The target was a stress-response A/B barrel domain-containing protein from Alphaproteobacteria.

Target sequence: MINHIVLFKFKESLSLQDIDHLFTQIRKLSEFFPGIQNFSWGPNNSSYGLNRGFEYALFLQFDSEETRKQYGAHPLNEEISEKIVRPALENGLESSLVVDFETV

Starting nanobody, numbered sequentially: EVQLQASGGGLVQAGGSLRLSCAASGRTFRDLSLAWFRQAPGKEREFVTAIITALDLDSYTDSVKGRFTISRDNAKNTVYLEMNSLKPEDTAVYYCATILGRNVVLIYYADAMAYWGQGTQVTVSS

The predicted pose of the binder on its target:
Amino acid sequence: MINHIVLFKFKESLSLQDIDHLFTQIRKLSEFFPGIQNFSWGPNNSSYGLNRGFEYALFLQFDSEETRKQYGAHPLNEEISEKIVRPALENGLESSLVVDFETV
Amino acid sequence: EVQLQASGGGLVQAGGSLRLSCAASGRTFRDLSLAWFRQAPGKEREFVTAIITALDLDSYTDSVKGRFTISRDNAKNTVYLEMNSLKPEDTAVYYCATILGRNVVLIYYADAMAYWGQGTQVTVSS
Repeated sequence: MINHIVLFKFKESLSLQDIDHLFTQIRKLSEFFPGIQNFSWGPNNSSYGLNRGFEYALFLQFDSEETRKQYGAHPLNEEISEKIVRPALENGLESSLVVDFETV
Repeated sequence: EVQLQASGGGLVQAGGSLRLSCAASGRTFRDLSLAWFRQAPGKEREFVTAIITALDLDSYTDSVKGRFTISRDNAKNTVYLEMNSLKPEDTAVYYCATILGRNVVLIYYADAMAYWGQGTQVTVSS
């Protein structure tokens, strides 16, 4: 199992409905890949004062490296990234943080 | 079951435009994701563009972005491919096709297509 975590800083102009739509599109895409499971997302509710502006998180799991490669290279992933995700980010690449790790 | 019929091909000079049509019959068109593929002489069928209904997205191969536009008319059960700024390398037989079932991530792969229309020839002279 490969755990995939993405943290986001969205533009202040995004409504809650815009944010919900963004994650809904990512969830729908993930459901077309049989090796993706446990998709979830939500606002960062940590109380440590250490969120560094990352106010939303996404989680999913890949069952294998092959699944991760298929998802990461898929043209639909690029379409959603280009048309929906990147325009929503406050400051481009600085506004997302990606962590992948294997469950031990 | 779906029946597809592609039309609108022809001969055009470089820089010109054509509009291809793909009429669909048999089952509910509104849910249908549909792709255009093309095949140049001696080459395999390659993905050109698709309407991905489940995600409300259109997708294009890089070589046609900005020049081609896919659209649909649900009243006529027809998908259109507007081709502008045509180049000699766009010369091919163009096919419309769709997948079996609902796994739209397969729409890019000719081997995954369940239903094919007959092809329509597009020839772009220099």

All structures and binding outcomes described here came from computation, and none was measured.

## Mutant 1: positions 54, 55, 105 and 108

The starting nanobody, the first reference, received four changes: A to S at position 54, L to M at 55, V to M at 105 and Y to R at 108. In CDR2, A54 grazed target K28 and F32, while L55 lay against target K28, L29, F32 and L76 and made a backbone hydrogen bond to Q25. In CDR3, V105 touched target F32, F33 and H74, and Y108 touched target H74, P75 and L76.

The mutant underperformed in silico. It had no reliable pose, and no single change could be blamed.

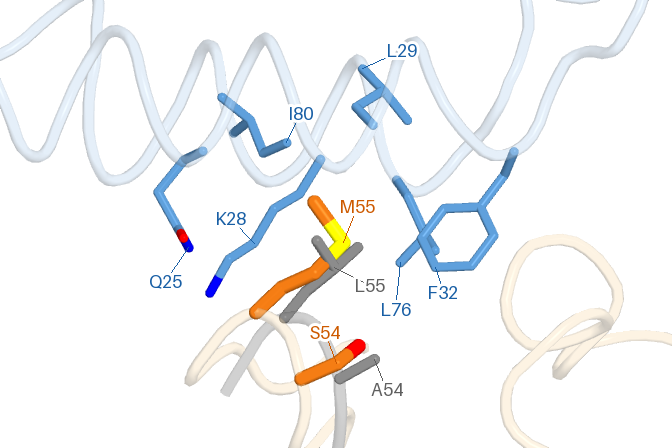
L to M at 55 and A to S at 54 near target K28, L29 and F32, with old side chains gray, new ones orange and target residues blue. Only one of the repeated predictions is pictured each time, with dashes for its possible hydrogen bonds; a bond that most other predictions lack is treated as absent in the text.

## Mutant 2: position 105

The single change was V to L at position 105. Besides packing against target F32, F33 and H74, the valine had hydrogen-bonded to H74 through its backbone.

Computed binding went up, and this mutant became the reference. Leucine kept all these contacts, and binder D58 gained a salt bridge to target K83. The longer side chain probably fitted the aromatic patch more snugly.

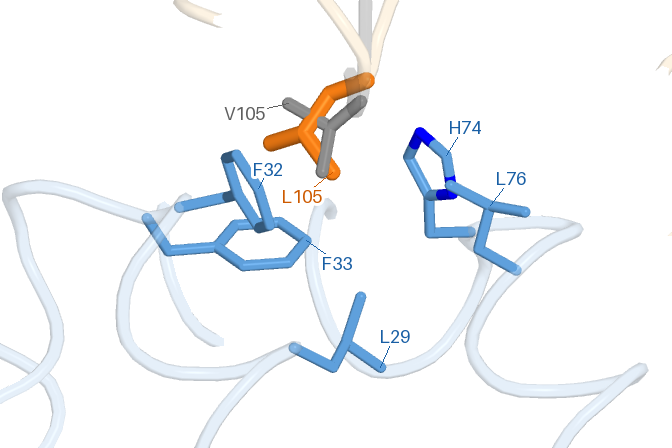
V to L at 105 beside target F32, F33 and H74.

## Mutant 3: positions 52, 55, 57 and 58

CDR2 received I to N at position 52, L to E at 55, L to V at 57 and D to G at 58. I52 had touched target L76, L55 the patch around target L29, and L57 target I80. D58 had bonded to target K83.

The mutant was predicted to bind far worse and lacked a dependable pose. Polar groups at two hydrophobic contacts and the lost salt bridge were all plausible causes.

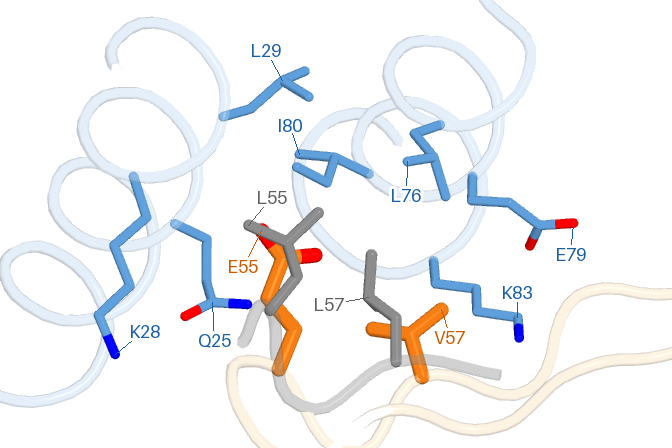
L to E at 55 and L to V at 57, overlaid on the reference pose near target L29, L76 and I80.

## Mutant 4: positions 57, 100, 105 and 106

This mutant combined L to I at position 57, L to E at 100, L to P at 105 and L to G at 106. L57 had touched target I80, and L105 target F32, F33 and H74. The other two had no persistent target contact.

Computed binding fell sharply, with no convincing pose. Proline lacks a backbone NH and glycine adds flexibility, so CDR3 may have lost its shape, although neither change was tested alone.

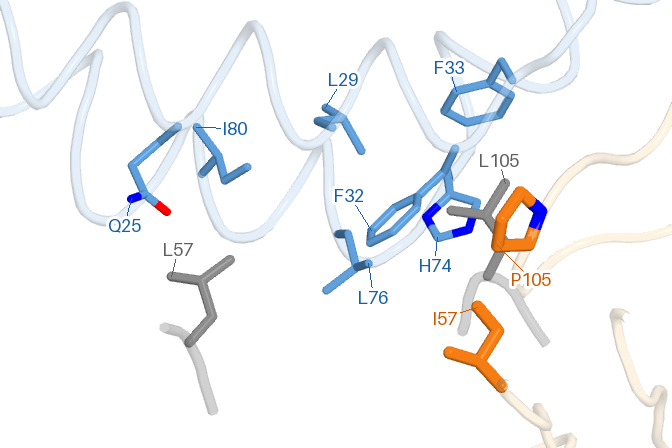
L to P at 105 and L to I at 57, with target F32, F33, H74 and I80.

## Mutant 5: position 55

Only L to K at position 55 was introduced. The leucine had rested among target K28, L29, F32 and L76.

The change was predicted to be strongly deleterious, and no trustworthy pose emerged. Lysine would have brought a charge into a largely nonpolar site, next to the like charge of target K28.

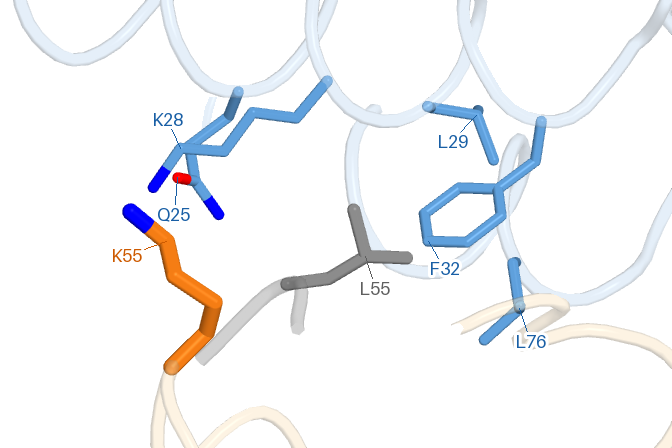
L to K at 55, overlaid on the reference pose near target K28, L29 and L76.

## Mutant 6: position 55

The same leucine, with its backbone bond to target Q25 and its packing around target L29, underwent L to S at position 55.

This was expected to reduce affinity greatly, and the pose was again uncertain. Serine is small and uncharged, so avoiding charge was apparently insufficient: the site seemed to need hydrophobic bulk.

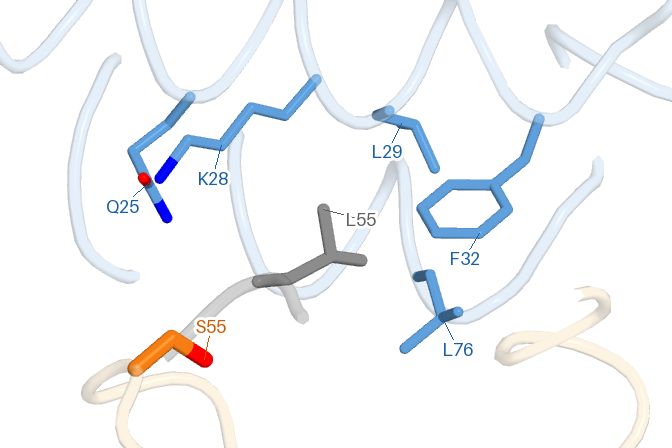
L to S at 55, overlaid on the reference pose near target Q25, L29 and F32.

## Mutant 7: positions 57, 59, 104 and 105

The changes were L to V at position 57, S to R at 59, V to F at 104 and L to V at 105. L57 had touched target I80, S59 had hydrogen-bonded to target E79, and both V104 and L105 had packed against target F32.

The mutant underperformed badly in silico and could not be placed with confidence. It undid the earlier gain at 105, and the larger residues at 59 and 104 may have crowded the interface.

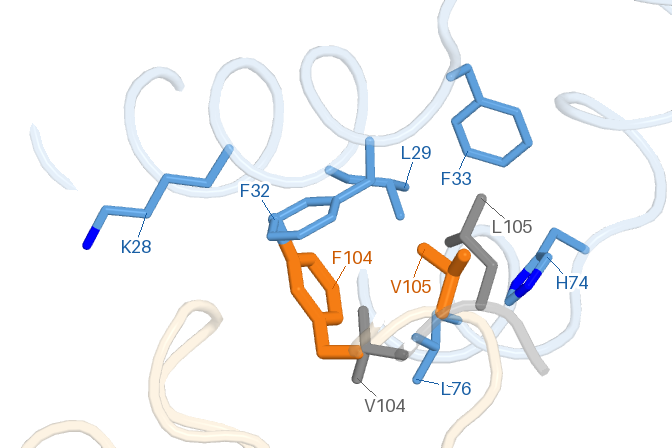
L to V at 105 and V to F at 104 near target F32, F33 and H74.

## Mutant 8: position 52

The change I to L at position 52 replaced a residue touching target L76 with its isomer.

Computed binding dropped steeply. Leucine still touched L76, but the salt bridge between binder D58 and target K83 disappeared. Moving the side-chain branch may have shifted CDR2, though the contacts hardly explained so large an effect.

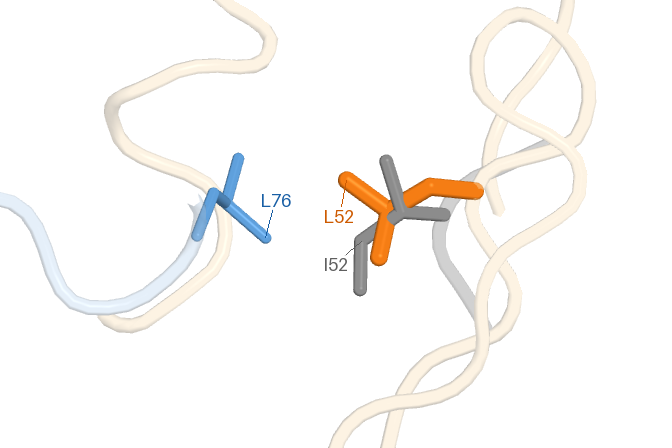
I to L at 52 beside target L76.

## Mutant 9: position 101

In CDR3, G to Y at position 101 placed a ring where glycine had only brushed target F32.

The mutant was predicted to bind better and became the reference. Tyrosine packed against F32, probably covering aromatic surface that glycine had left exposed.

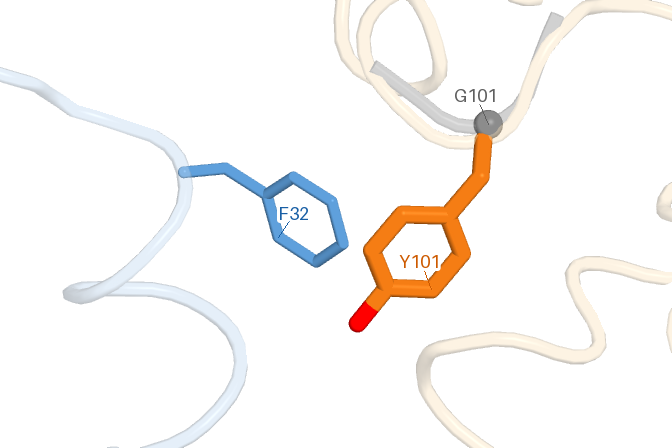
G to Y at 101 beside target F32.

## Mutant 10: position 54

Next came A to V at position 54, where alanine now rested on target F32.

The change was predicted to be neutral, and the reference was retained. Valine made the same contact, so its extra methyl groups apparently added little.

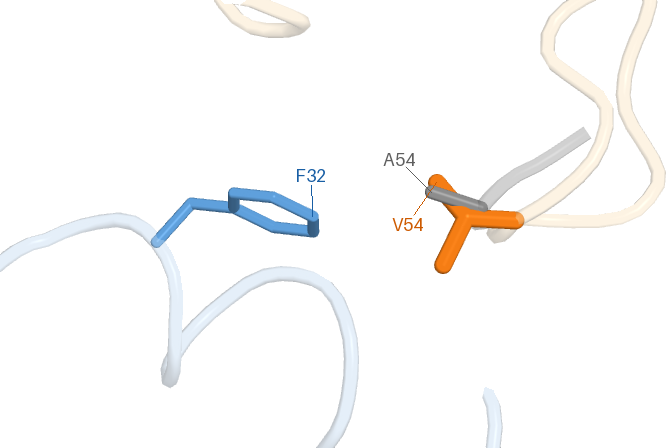
A to V at 54 beside target F32.

## Mutant 11: positions 31, 54, 55 and 104

This mutant carried D to E at position 31, A to V at 54, L to I at 55 and V to I at 104. D31, in CDR1, had no lasting target contact. The other three all touched target F32, with L55 also reaching target Q25, K28, L29 and L76.

It outperformed the reference in silico and replaced it. E31 made no stable contact, V54 and I104 touched F32, and I55 kept the leucine's partners except F32. Binder D56 now packed against target H21 and hydrogen-bonded to it, and also made a backbone bond to target Q25. CDR2 may have settled more favorably, but no single change could be credited, and valine at 54 had been neutral alone.

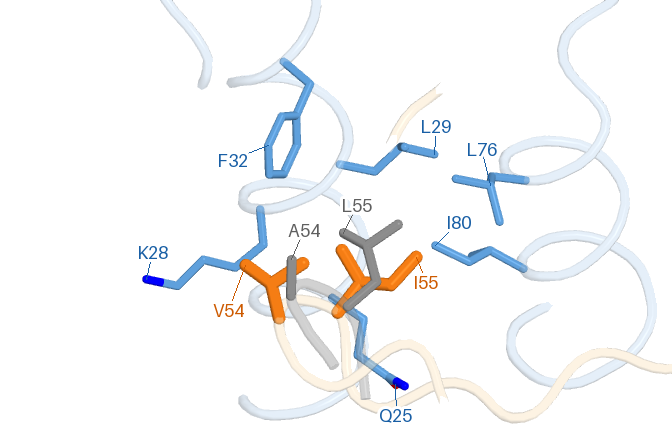
L to I at 55 and A to V at 54 near target Q25, K28, L29 and F32.

## Mutant 12: position 59

With S to H at position 59, a ring replaced the small hydroxyl side chain bonded to target E79.

Computed binding went down. Histidine kept a hydrogen bond to E79 and packed against target P75, L76 and E79, while binder Y108 gained contact with target H74. However, binder I55 lost target L76, suggesting that the ring had disturbed more valuable packing.

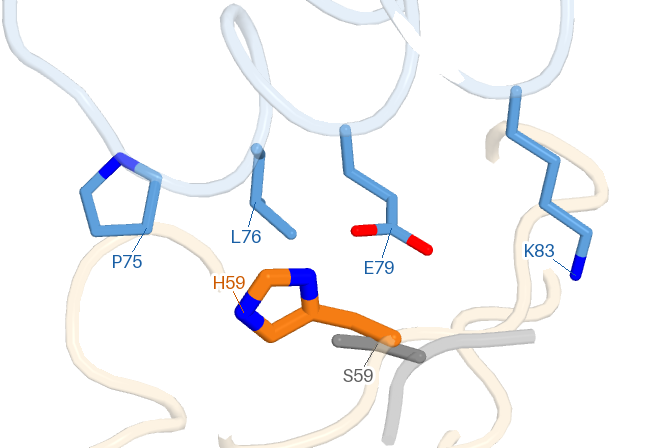
S to H at 59 near target P75, L76 and E79.

## Mutant 13: position 58

The change was D to T at position 58. In this reference, the aspartate held target K83 only through a backbone hydrogen bond.

Predicted binding was essentially unchanged, and the reference stayed. Threonine preserved that bond and added another to K83, so a negative charge seemed dispensable here.

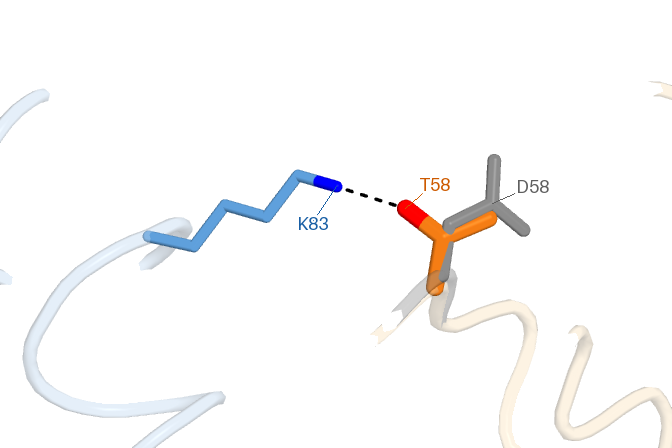
D to T at 58 beside target K83.

## Mutant 14: position 104

The change I to Y at position 104 enlarged a side chain that had packed against target F32.

The mutant was predicted to bind much worse. Tyrosine touched target F32 and L76 and hydrogen-bonded to the backbone of target K28. Yet binder I107 lost target L76, and binder K65 approached the like-charged target K83. The ring probably forced the nanobody into a poorer position.

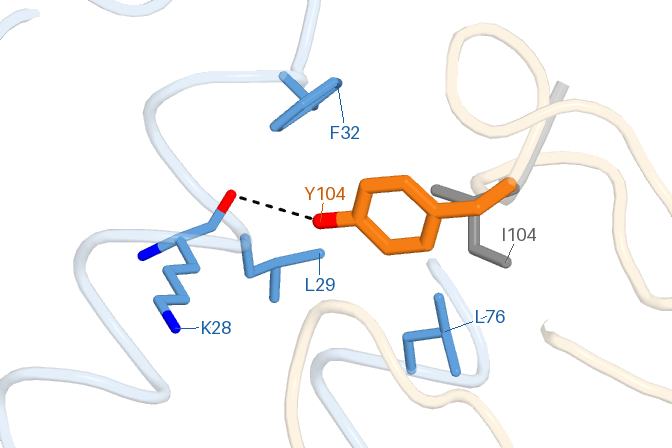
I to Y at 104 near target K28, F32 and L76.

## Mutant 15: position 52

The isoleucine touching target L76 was exchanged through I to M at position 52.

A large loss of affinity was predicted. Methionine still reached L76, but binder I55 gained target I80 while losing target K28 and its bond to Q25. Binder D56 also lost its hydrogen bond to target H21. As with leucine, losing isoleucine's branch near the backbone seemed to unsettle CDR2.

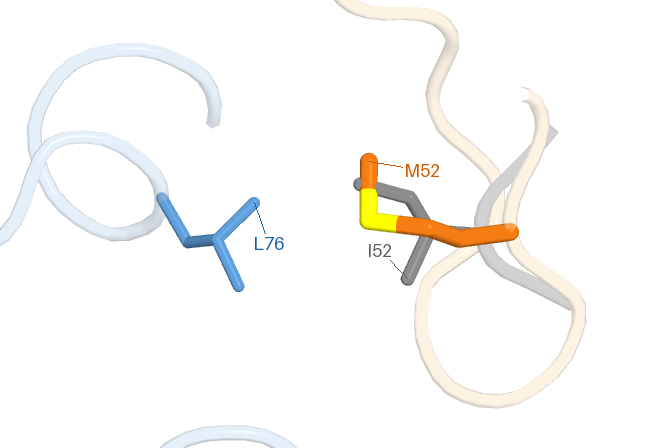
I to M at 52 beside target L76.

## Mutant 16: positions 56, 104, 105 and 107

The changes were D to Y at position 56, I to F at 104, L to N at 105 and I to N at 107. D56 had bonded to target H21 and Q25, I104 and L105 had touched target F32, and I107 had touched target L76.

Computed binding went down substantially, and no credible pose was found. Two hydrophobic contacts had become polar and two positions had acquired rings, so several causes were possible.

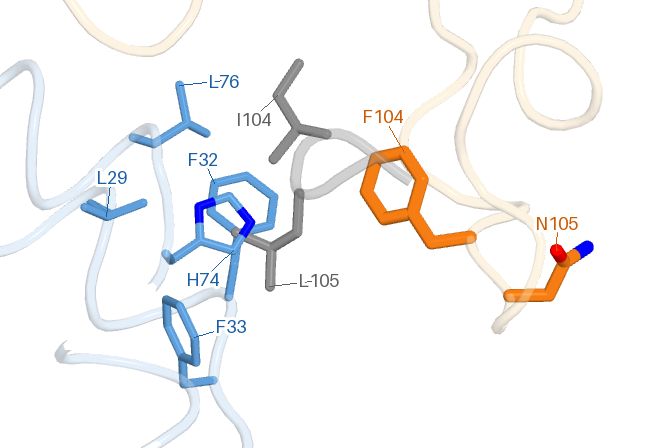
L to N at 105 and I to F at 104, overlaid on the reference pose near target F32, F33 and H74.

## The final design and the target's preferences

Mutant 11 was the best overall. It carried E31, V54, I55, Y101, I104 and L105 and was predicted to bind far better than the starting nanobody, although its modelled interface was only moderately confident.

Final sequence: EVQLQASGGGLVQAGGSLRLSCAASGRTFRELSLAWFRQAPGKEREFVTAIITVIDLDSYTDSVKGRFTISRDNAKNTVYLEMNSLKPEDTAVYYCATILYRNILLIYYADAMAYWGQGTQVTVSS

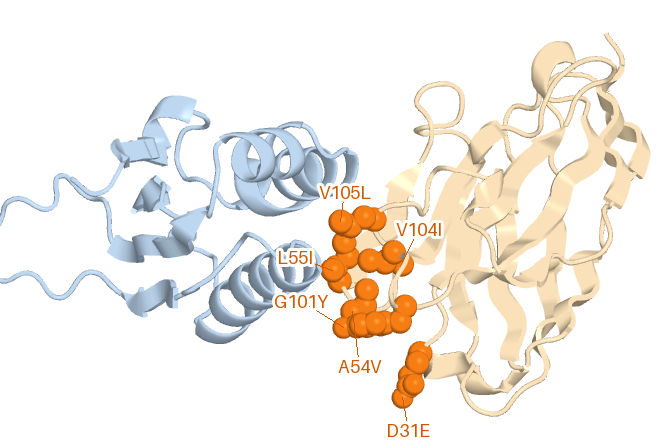
The final complex, with the target pale blue, the binder pale orange and side chains differing from the start as orange spheres.

The predictions favored hydrophobic coverage of two target residues: F32, by binder positions 54, 101, 104 and 105, and L76, by binder positions 52, 55, 107 and 108. They preferred isoleucine at 52, leucine or isoleucine at 55, tyrosine over glycine at 101, valine or isoleucine at 104, and leucine at 105. Position 54 accepted alanine or valine. Around this core, they favored polar partners: binder D56 for target H21 and Q25, aspartate or threonine at 58 for target K83, and a small serine at 59 for target E79.

The predictions disfavored charged or small polar residues at 55, rings at 59 and 104, and even conservative replacements at 52. Added contacts were a poor guide to computed binding when they came at the expense of neighboring ones.